Client: A phenylalanine on a loop of acyl-CoA-binding protein stands out at this site, beside a stretch of helical surface. How does my nanobody meet it?

Target sequence: MSDQSAFERARAESQSLPSKPDNMTLLKLYSLYKQGSEGDVTAERPGGFDFVGAAKYDAWAALKGKPQAEAQGEYVALVEQLKGG

Starting nanobody: QVQLVETGGGSVQAGDSLTLSCAASERLASFLSLGWYRQVPGKEREPVAALDVIDGRTNYADSVEGRFTISRDNAKNTMYLRMSSLKPEDTAVYYCAAIRLPNAFSDTRYWGQGTQVTVSS

Folding the sequences together gives this model.
């Protein structure tokens, strides 16, 4: 079993960080959370004028093949780092 | 707090060119997407052009492809819409827009007040 309670606790804590992370860090938080909770992305990349959705997709797709437990651990570590901020 | 201010609208003849400007109150790099929309009275606001801040990719509505160009000047915190070969169908209020992430799981879109473009035949 993954350490689901630490992962879920980090998700909640990520919403009350001492300062707002920059865009690239926010995309990293998004992608690690998605990889940790759902594994590899399976939907298609958004097109048209949805560049924000495409950026989120690209960040998640870059983690393809990363085990869920590893992504969860990296997510928790990143949130802990940002809490020191 | 984010403010977007459009300038450059006006009345022109078919075939003319105009350049719209949109000054942002914050660095353009703080957004993920920049764009232009337009609205004709009684219709929904529609996308015209968009720019991906990270990789510089652009997209255009079919009706303006080849005639309009979105661009930016990061030093001036300003995005632009260069409109050439204008047609009466391009008559609308033009709005600039920018999107940023307040956190990893949501996004916020900001709009300017709009600038009128009128193209006479």
């Amino acid at each position: 079993m993954s350490d689901q309670s630490a992962f879920e606790r980090a998700r909640a804590e990520s919403q009350s960080l001492p300062s707002k992370p920059d865009n690239m860090t926010l995309l990293k938080l998004y992608s690690l959370y998605k990889q940790g909770s759902e594994g590899d992305v399976t939907a298609e990349r958004p097109g048209g004028f949805d560049f924000v959705g495409a950026a989120k997709y690209d960040a998640w797709a870059a983690l393809k093949g990363k085990p869920q437990a590893e992504a969860q651990g990296e997510y928790v570590a990143l949130v802990e780092q940002l809490k020191g901020g | 707090q984010v403010q977007l201010v459009e300038t450059g609208g006006g009345s022109v003849q078919a075939g003319d060119s105009l350049t719209l400007s949109c000054a942002a109150s914050e660095r353009l790099a703080s957004f993920l997407s920049l764009g232009w929309y337009r609205q004709v009275p009684g219709k929904e606001r529609e996308p015209v052009a968009a720019l991906d801040v990270i990789d510089g990719r652009t997209n255009y509505a079919d009706s303006v492809e080849g005639r309009f160009t979105i661009s930016r000047d990061n030093a001036k915190n300003t995005m632009y819409l260069r409109m050439s070969s204008l047609k009466p169908e391009d008559t609308a209020v033009y709005y600039c827009a920018a999107i940023r992430l307040p956190n990893a799981f949501s996004d916020t879109r900001y709009w300017g007040q709009g600038t009128q473009v009128t193209v006479s035949s």

Consultant: All structures and binding outcomes here are computed predictions, not laboratory measurements. Numbering runs sequentially along each chain, with no antibody scheme. That residue is target Phe49, and binder Pro47, Ala50 and Asn59 rest against it. The binder's CDR2 loop covers target Phe51, CDR1 meets target Asn23, and CDR3 lies along the helices, with its Phe105 against target Arg11, Tyr30 and Tyr33.

Client: Is the Phe31Glu+Leu51Trp variant predicted to bind more tightly than the starting design?

Consultant: No, far less tightly. Binder Phe31 in CDR1 only grazes target Asn23, and Leu51 in CDR2 only grazes target Phe51, yet the variant has no reliable docked position. With so little contact to lose, the new charge or bulk may be disturbing the nanobody's own loops.

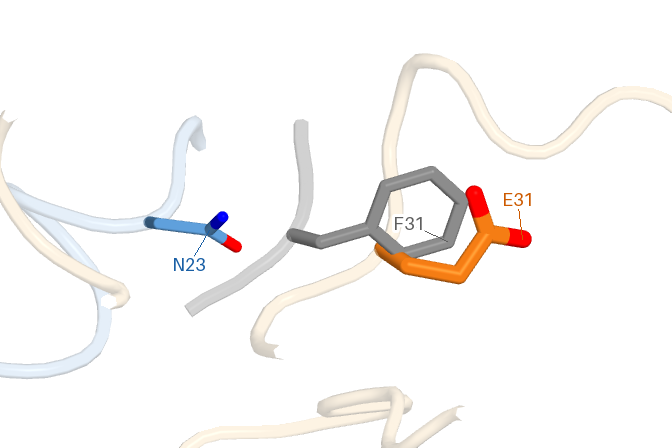
Phe31Glu near target Asn23, with the old side chain gray, the new one orange and target residues blue, as in all the close-ups. Dashes in these pictures mark polar contacts in a single prediction; the text counts only contacts that most of the models share.

Client: With Asp52Ser+Asn103Pro, is the binder expected to become less sticky?

Consultant: No, stickier, and this becomes the parent, the design that further mutations build on. Ser52 keeps the contact with target Phi51's ring without placing a charge against it. In CDR3, Pro103 packs against target Leu26, which Asn103 only brushed. The backbones of binder residues 103 and 104 now hydrogen-bond to target Arg11, though Leu101 loses its bond to target Lys20. Either mutation could be responsible.

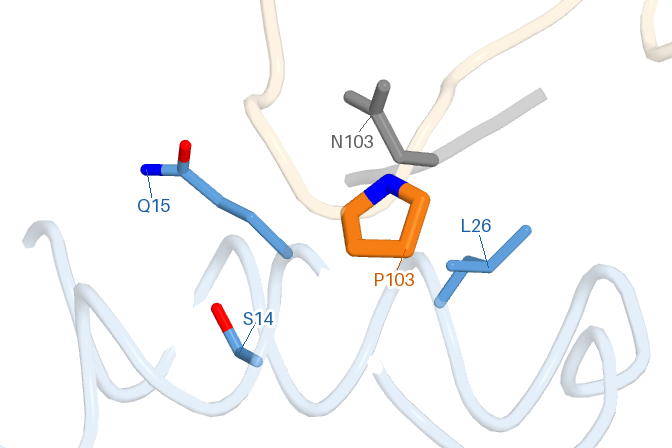
Asn103Pro with target Ser14, Gln15 and Leu26.

Client: Does predicted binding survive Leu32His+Pro103Leu intact?

Consultant: No, it weakens. Leu103 keeps the bond to target Arg11 and reaches further, to target Gln15, Leu17 and Pro21. His32 in CDR1 hydrogen-bonds to the backbone of target Asn23 but gives up leucine's contacts with target Leu27 and Val52. Losing that hydrophobic cover is a plausible cost, though the mutations are not separated.

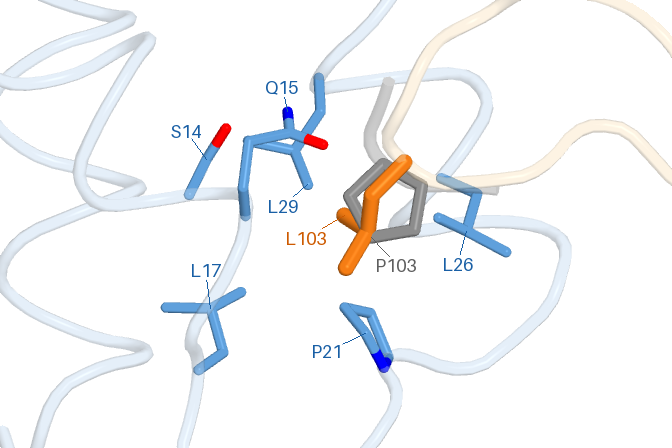
Pro103Leu with target Ser14, Gln15, Leu17, Pro21, Leu26 and Leu29.

Client: Does Ala29Val+Ala50Leu+Leu101Tyr give a tighter modelled complex than the parent?

Consultant: No, a much weaker one, with no dependable pose. In the parent, Ala29 bonds through its backbone to target Asn23, Ala50 sits against target Phe49 and Phe51, and Leu101 touches target Leu26, Leu27 and Lys56. All the replacements are larger, so crowding at 50 or 101 is a reasonable guess.

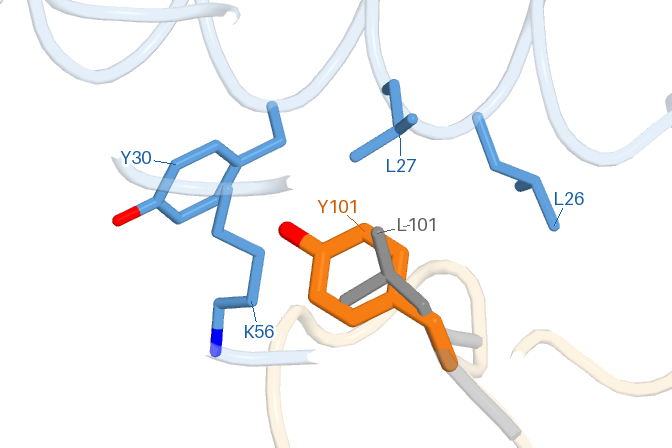
Leu101Tyr with target Leu26, Leu27, Tyr30 and Lys56.

Client: Does Ser33Phe+Pro103Phe make the binder less sticky in the predictions?

Consultant: Yes, much less. Ser33 in CDR1 hardly touches the target, while Phe33 presses on target Phe51 and Ala55. Phe103 leaves target Arg11 and Leu26 for the stretch from Leu17 to Pro21. Binder Ser52 and Arg57 lose target Phe51, and Ala29 loses target Asn23. The added rings seem to push the binder out of place.

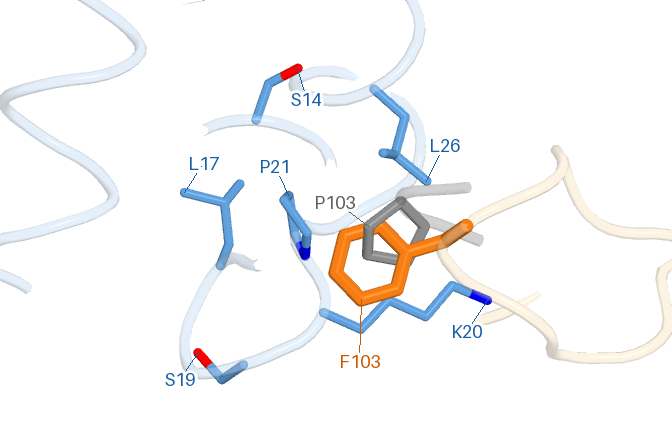
Pro103Phe, with the old binder overlaid on the new pose, beside target Ser14, Leu17, Ser19, Lys20, Pro21 and Leu26.

Client: Is binding expected to hold up under Gly56Asp+Pro103Asn?

Consultant: Yes, about unchanged, so the parent stays. Position 56 in CDR2 makes no lasting contact either way. Asn103 loses the bond to target Arg11 and most of the contact with target Leu26, but binder Leu101 regains target Lys20 and Ala104 settles on target Leu26 and Leu29. CDR3 appears to have two comparable arrangements, which hints that Ser52 matters in the earlier gain.

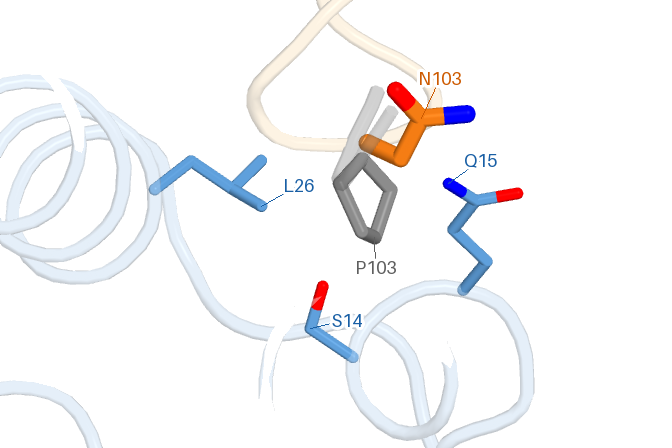
Pro103Asn with target Ser14, Gln15 and Leu26.

Client: Would Ile54Ser+Leu101Tyr+Pro103Arg be predicted to grip more tightly?

Consultant: No, far less tightly, and it finds no convincing placement. It removes Ile54's light CDR2 contact with target Asn23, Leu27 and Ala55, enlarges residue 101, and puts a positive charge where proline meets target Arg11. Leu101Tyr is shared with an earlier collapse, which makes it suspect, but it never appears alone.

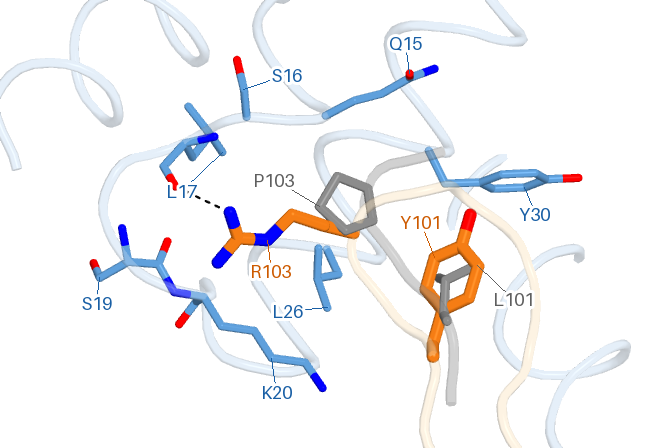
Pro103Arg and Leu101Tyr with target Gln15, Ser16, Leu17, Ser19, Lys20, Leu26 and Tyr30.

Client: Does Ala29Leu alone reduce the computed stickiness?

Consultant: No, it is about equally sticky. Binder residue 29 holds target Asn23 through its backbone, and leucine does this just as alanine does. The parent keeps alanine.

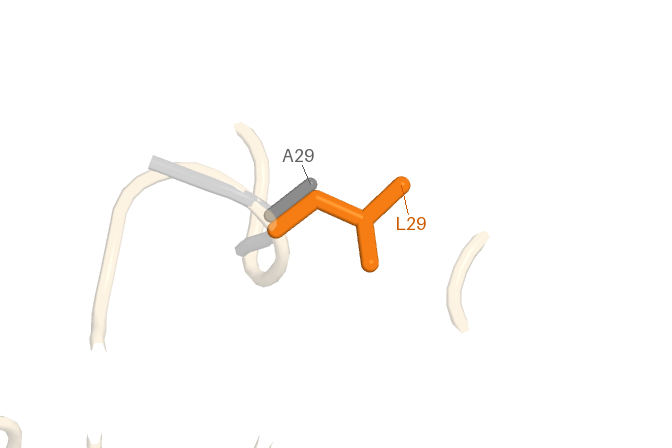
Ala29Leu, with no target residue near enough to be drawn.

Client: Does modelled binding come through Pro103Tyr intact?

Consultant: Yes, at about the parent's level, so proline stays. Tyr103 hydrogen-bonds to the backbone of target Leu17 and lies against target Lys20, Pro21 and Leu26, while binder residues 103 to 105 let go of target Arg11. The exchange seems even. Since a ring is tolerated here, Ser33Phe becomes the likelier culprit in the double-phenylalanine round.

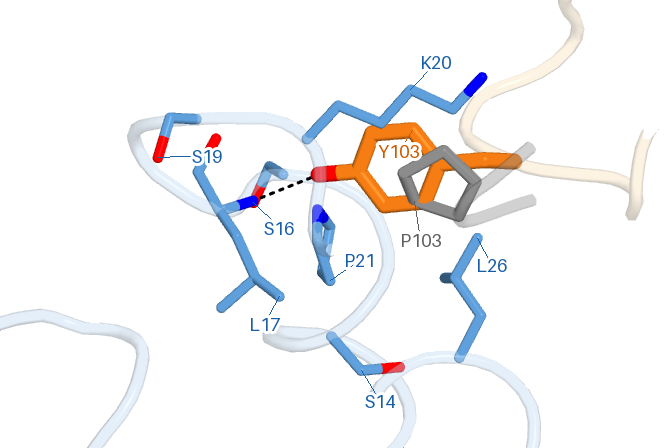
Pro103Tyr, with the old binder overlaid on the new pose, beside target Ser14, Ser16, Leu17, Ser19, Lys20, Pro21 and Leu26.

Client: Is Ser52Asp+Pro103Glu computed to bind more tightly than the parent?

Consultant: No, less tightly. Asp52 puts a charge back against target Phe51. Glu103 trades target Arg11 and Leu26 for a touch on target Pro21, and forms no salt bridge. Both changes could hurt, since acidic groups are costly to pull out of water without a partner.

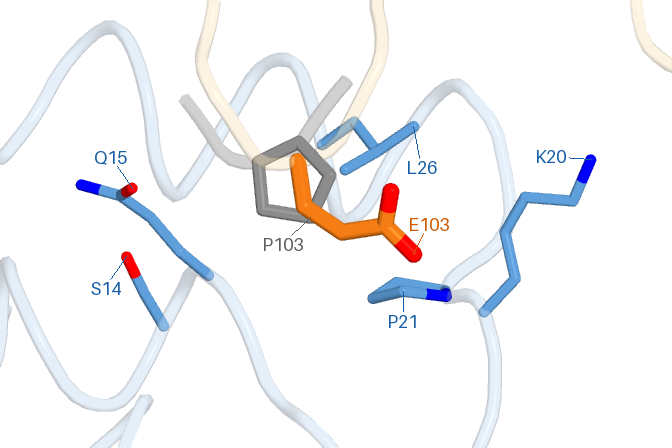
Pro103Glu with target Ser14, Gln15, Lys20, Pro21 and Leu26.

Client: With Ala29Tyr+Asp107Val, does predicted stickiness fall?

Consultant: No, it stays about equal, and the parent is kept. Tyr29 preserves the backbone bond to target Asn23. In CDR3, Val107 gives up aspartate's salt bridge with target Lys56 and only skims that lysine and target Val52. The bridge appears to be worth little.

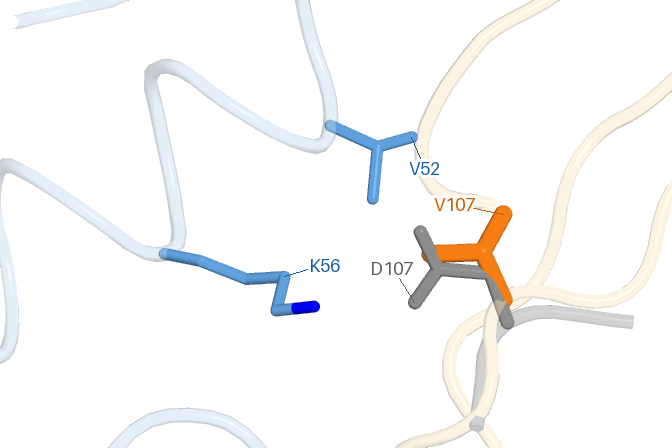
Asp107Val with target Val52 and Lys56.

Client: Does binding withstand Ser52Gly+Phe105Val in the predictions?

Consultant: No, it weakens sharply. Phe105 nestles among target Arg11, Leu29, Tyr30 and Tyr33, whereas Val105 keeps no stable contact, and the neighboring backbone bonds to target Arg11 vanish too. Gly52 also nearly loses target Phe51. The missing ring is probably the larger cost.

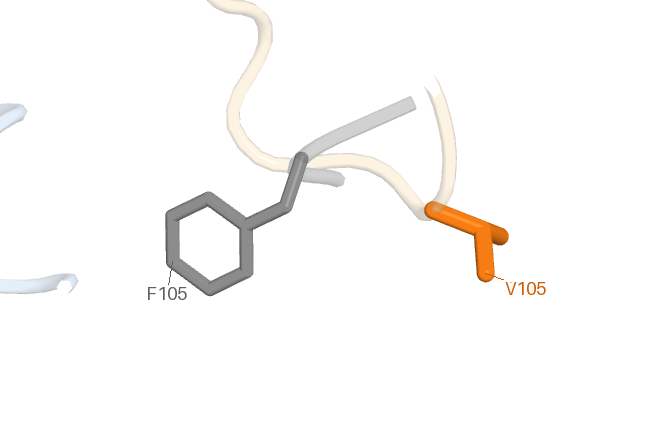
Phe105Val, with the old binder overlaid on the new pose and no target residue near enough to be drawn.

Client: Does Ala104Ser tighten the predicted binding?

Consultant: Yes, and it becomes the parent. Ala104 bonds through its backbone to target Arg11 and merely rests on target Gln15. Ser104 makes backbone bonds to both, and binder Phe105 gains one to target Lys56. A small polar residue seems to seat the loop better in these polar surroundings.

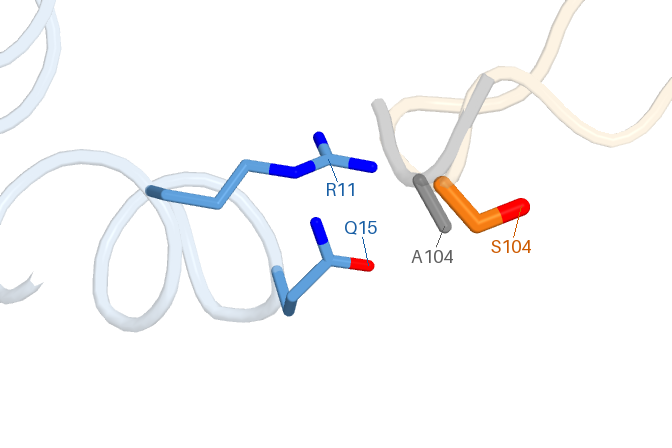
Ala104Ser with target Arg11 and Gln15.

Client: Is the binder expected to be less sticky with Arg100Glu?

Consultant: No, about as sticky, so arginine stays. Arg100 in CDR3 sits near the like charge of target Lys20, and Glu100 turns that into a salt bridge. The contacts don't explain the lack of gain, though water often screens such surface pairs.

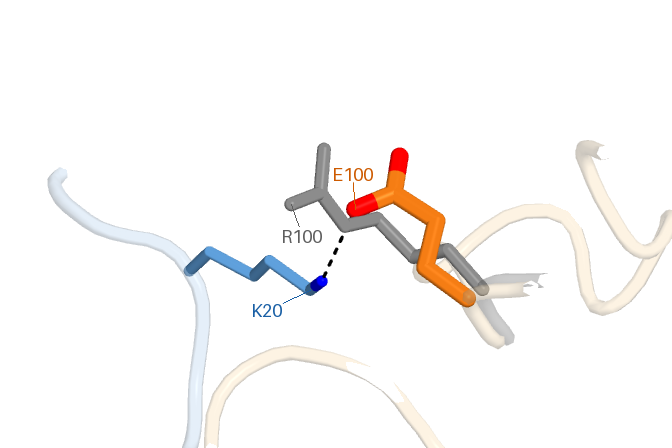
Arg100Glu with target Lys20.

Client: Does computed binding survive Leu32Met+Asp107Pro+Thr108Lys?

Consultant: Yes, and it improves, giving a new parent. Met32 keeps leucine's contacts with target Asn23, Leu27 and Val52. Pro107 swaps the salt bridge to target Lys56 for packing against target Val52, while position 108 stays clear of the target. Binder Ile54 gains target Asn23, and Leu101 loses target Leu26 and Leu27. Better cover of that valine or a stiffer CDR3 may help, but no single mutation can be credited.

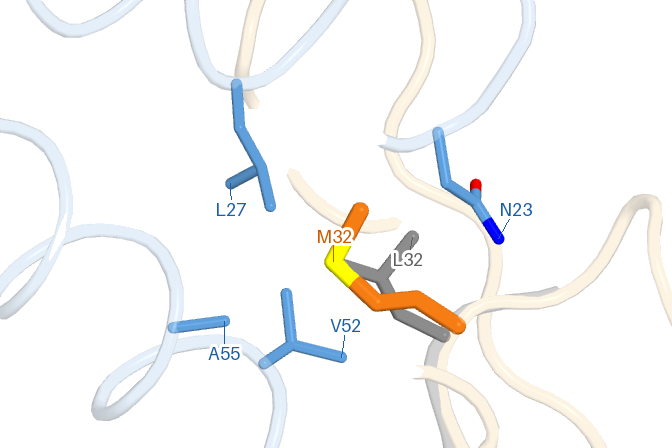
Leu32Met with target Asn23, Leu27, Val52 and Ala55.

Client: Is Ala29Ser+Ile99Asp modelled as tighter than this parent?

Consultant: No, about as tight, and it isn't carried forward. Ser29 retains the backbone bond to target Asn23. Asp99 in CDR3 touches target Val52 as isoleucine does, which is surprisingly harmless for a charged group. Binder Leu101 also reaches that valine, perhaps compensating.

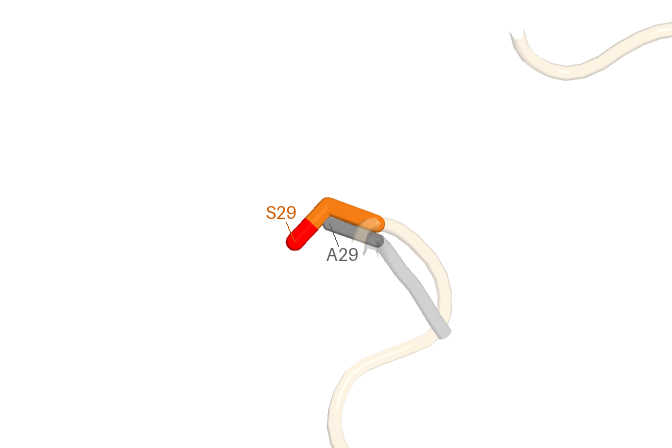
Ala29Ser, with no target residue near enough to be drawn.

Client: Does Ser30Thr+Ser33Ile+Phe105Leu cost predicted stickiness?

Consultant: Yes, a great deal. Thr30, like serine, stays at the fringe, and Ile33 adds contact with target Phe51 and Val52. Of the phenylalanine's partners, Leu105 keeps only target Tyr30. Binder Pro103 also loses target Arg11, and Arg57 loses target Phe51. Shrinking 105 and enlarging 33 each echo an earlier setback, so either or both may be responsible.

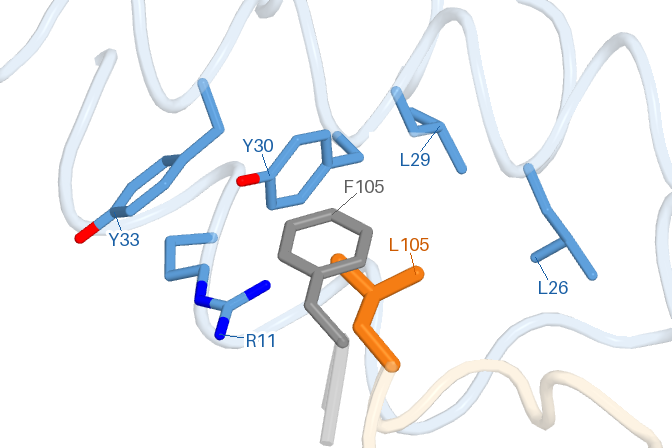
Phe105Leu with target Arg11, Leu26, Leu29, Tyr30 and Tyr33.

Client: Which design comes out best overall?

Consultant: The one carrying Leu32Met+Asp52Ser+Asn103Pro+Ala104Ser+Asp107Pro+Thr108Lys. It is predicted to bind far better than the start, with a confidently modelled interface.

Final nanobody: QVQLVETGGGSVQAGDSLTLSCAASERLASFMSLGWYRQVPGKEREPVAALSVIDGRTNYADSVEGRFTISRDNAKNTMYLRMSSLKPEDTAVYYCAAIRLPPSFSPKRYWGQGTQVTVSS

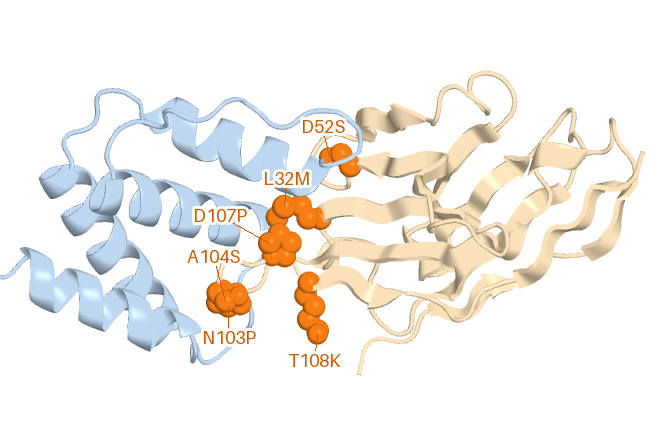
The final complex, with the target pale blue, the binder pale orange and side chains that differ from the start as orange spheres.

Client: So what does this target want from a binder?

Consultant: The predictions favor an aromatic ring at binder 105, among target Arg11, Leu29, Tyr30 and Tyr33. Beside it they favor serine at 104, with the loop's backbone bonding to target Arg11. Proline suits 103, although tyrosine does about as well.

Around target Phe49 and Phe51, they favor keeping binder Pro47, Ala50 and Asn59, with a small, uncharged serine at 52. Over target Leu27 and Val52 they favor a hydrophobic residue such as methionine at 32, with proline at 107 also covering the valine. Binder 29 works through its backbone and accepts varied side chains, and salt bridges to target Lys20 or Lys56 bring no evident benefit.

The changes to avoid are a smaller side chain at 105, bulk at 33, tyrosine at 101 and aspartate at 52. Each appears only alongside other mutations, so these cautions are inferences from recurring patterns in the predictions.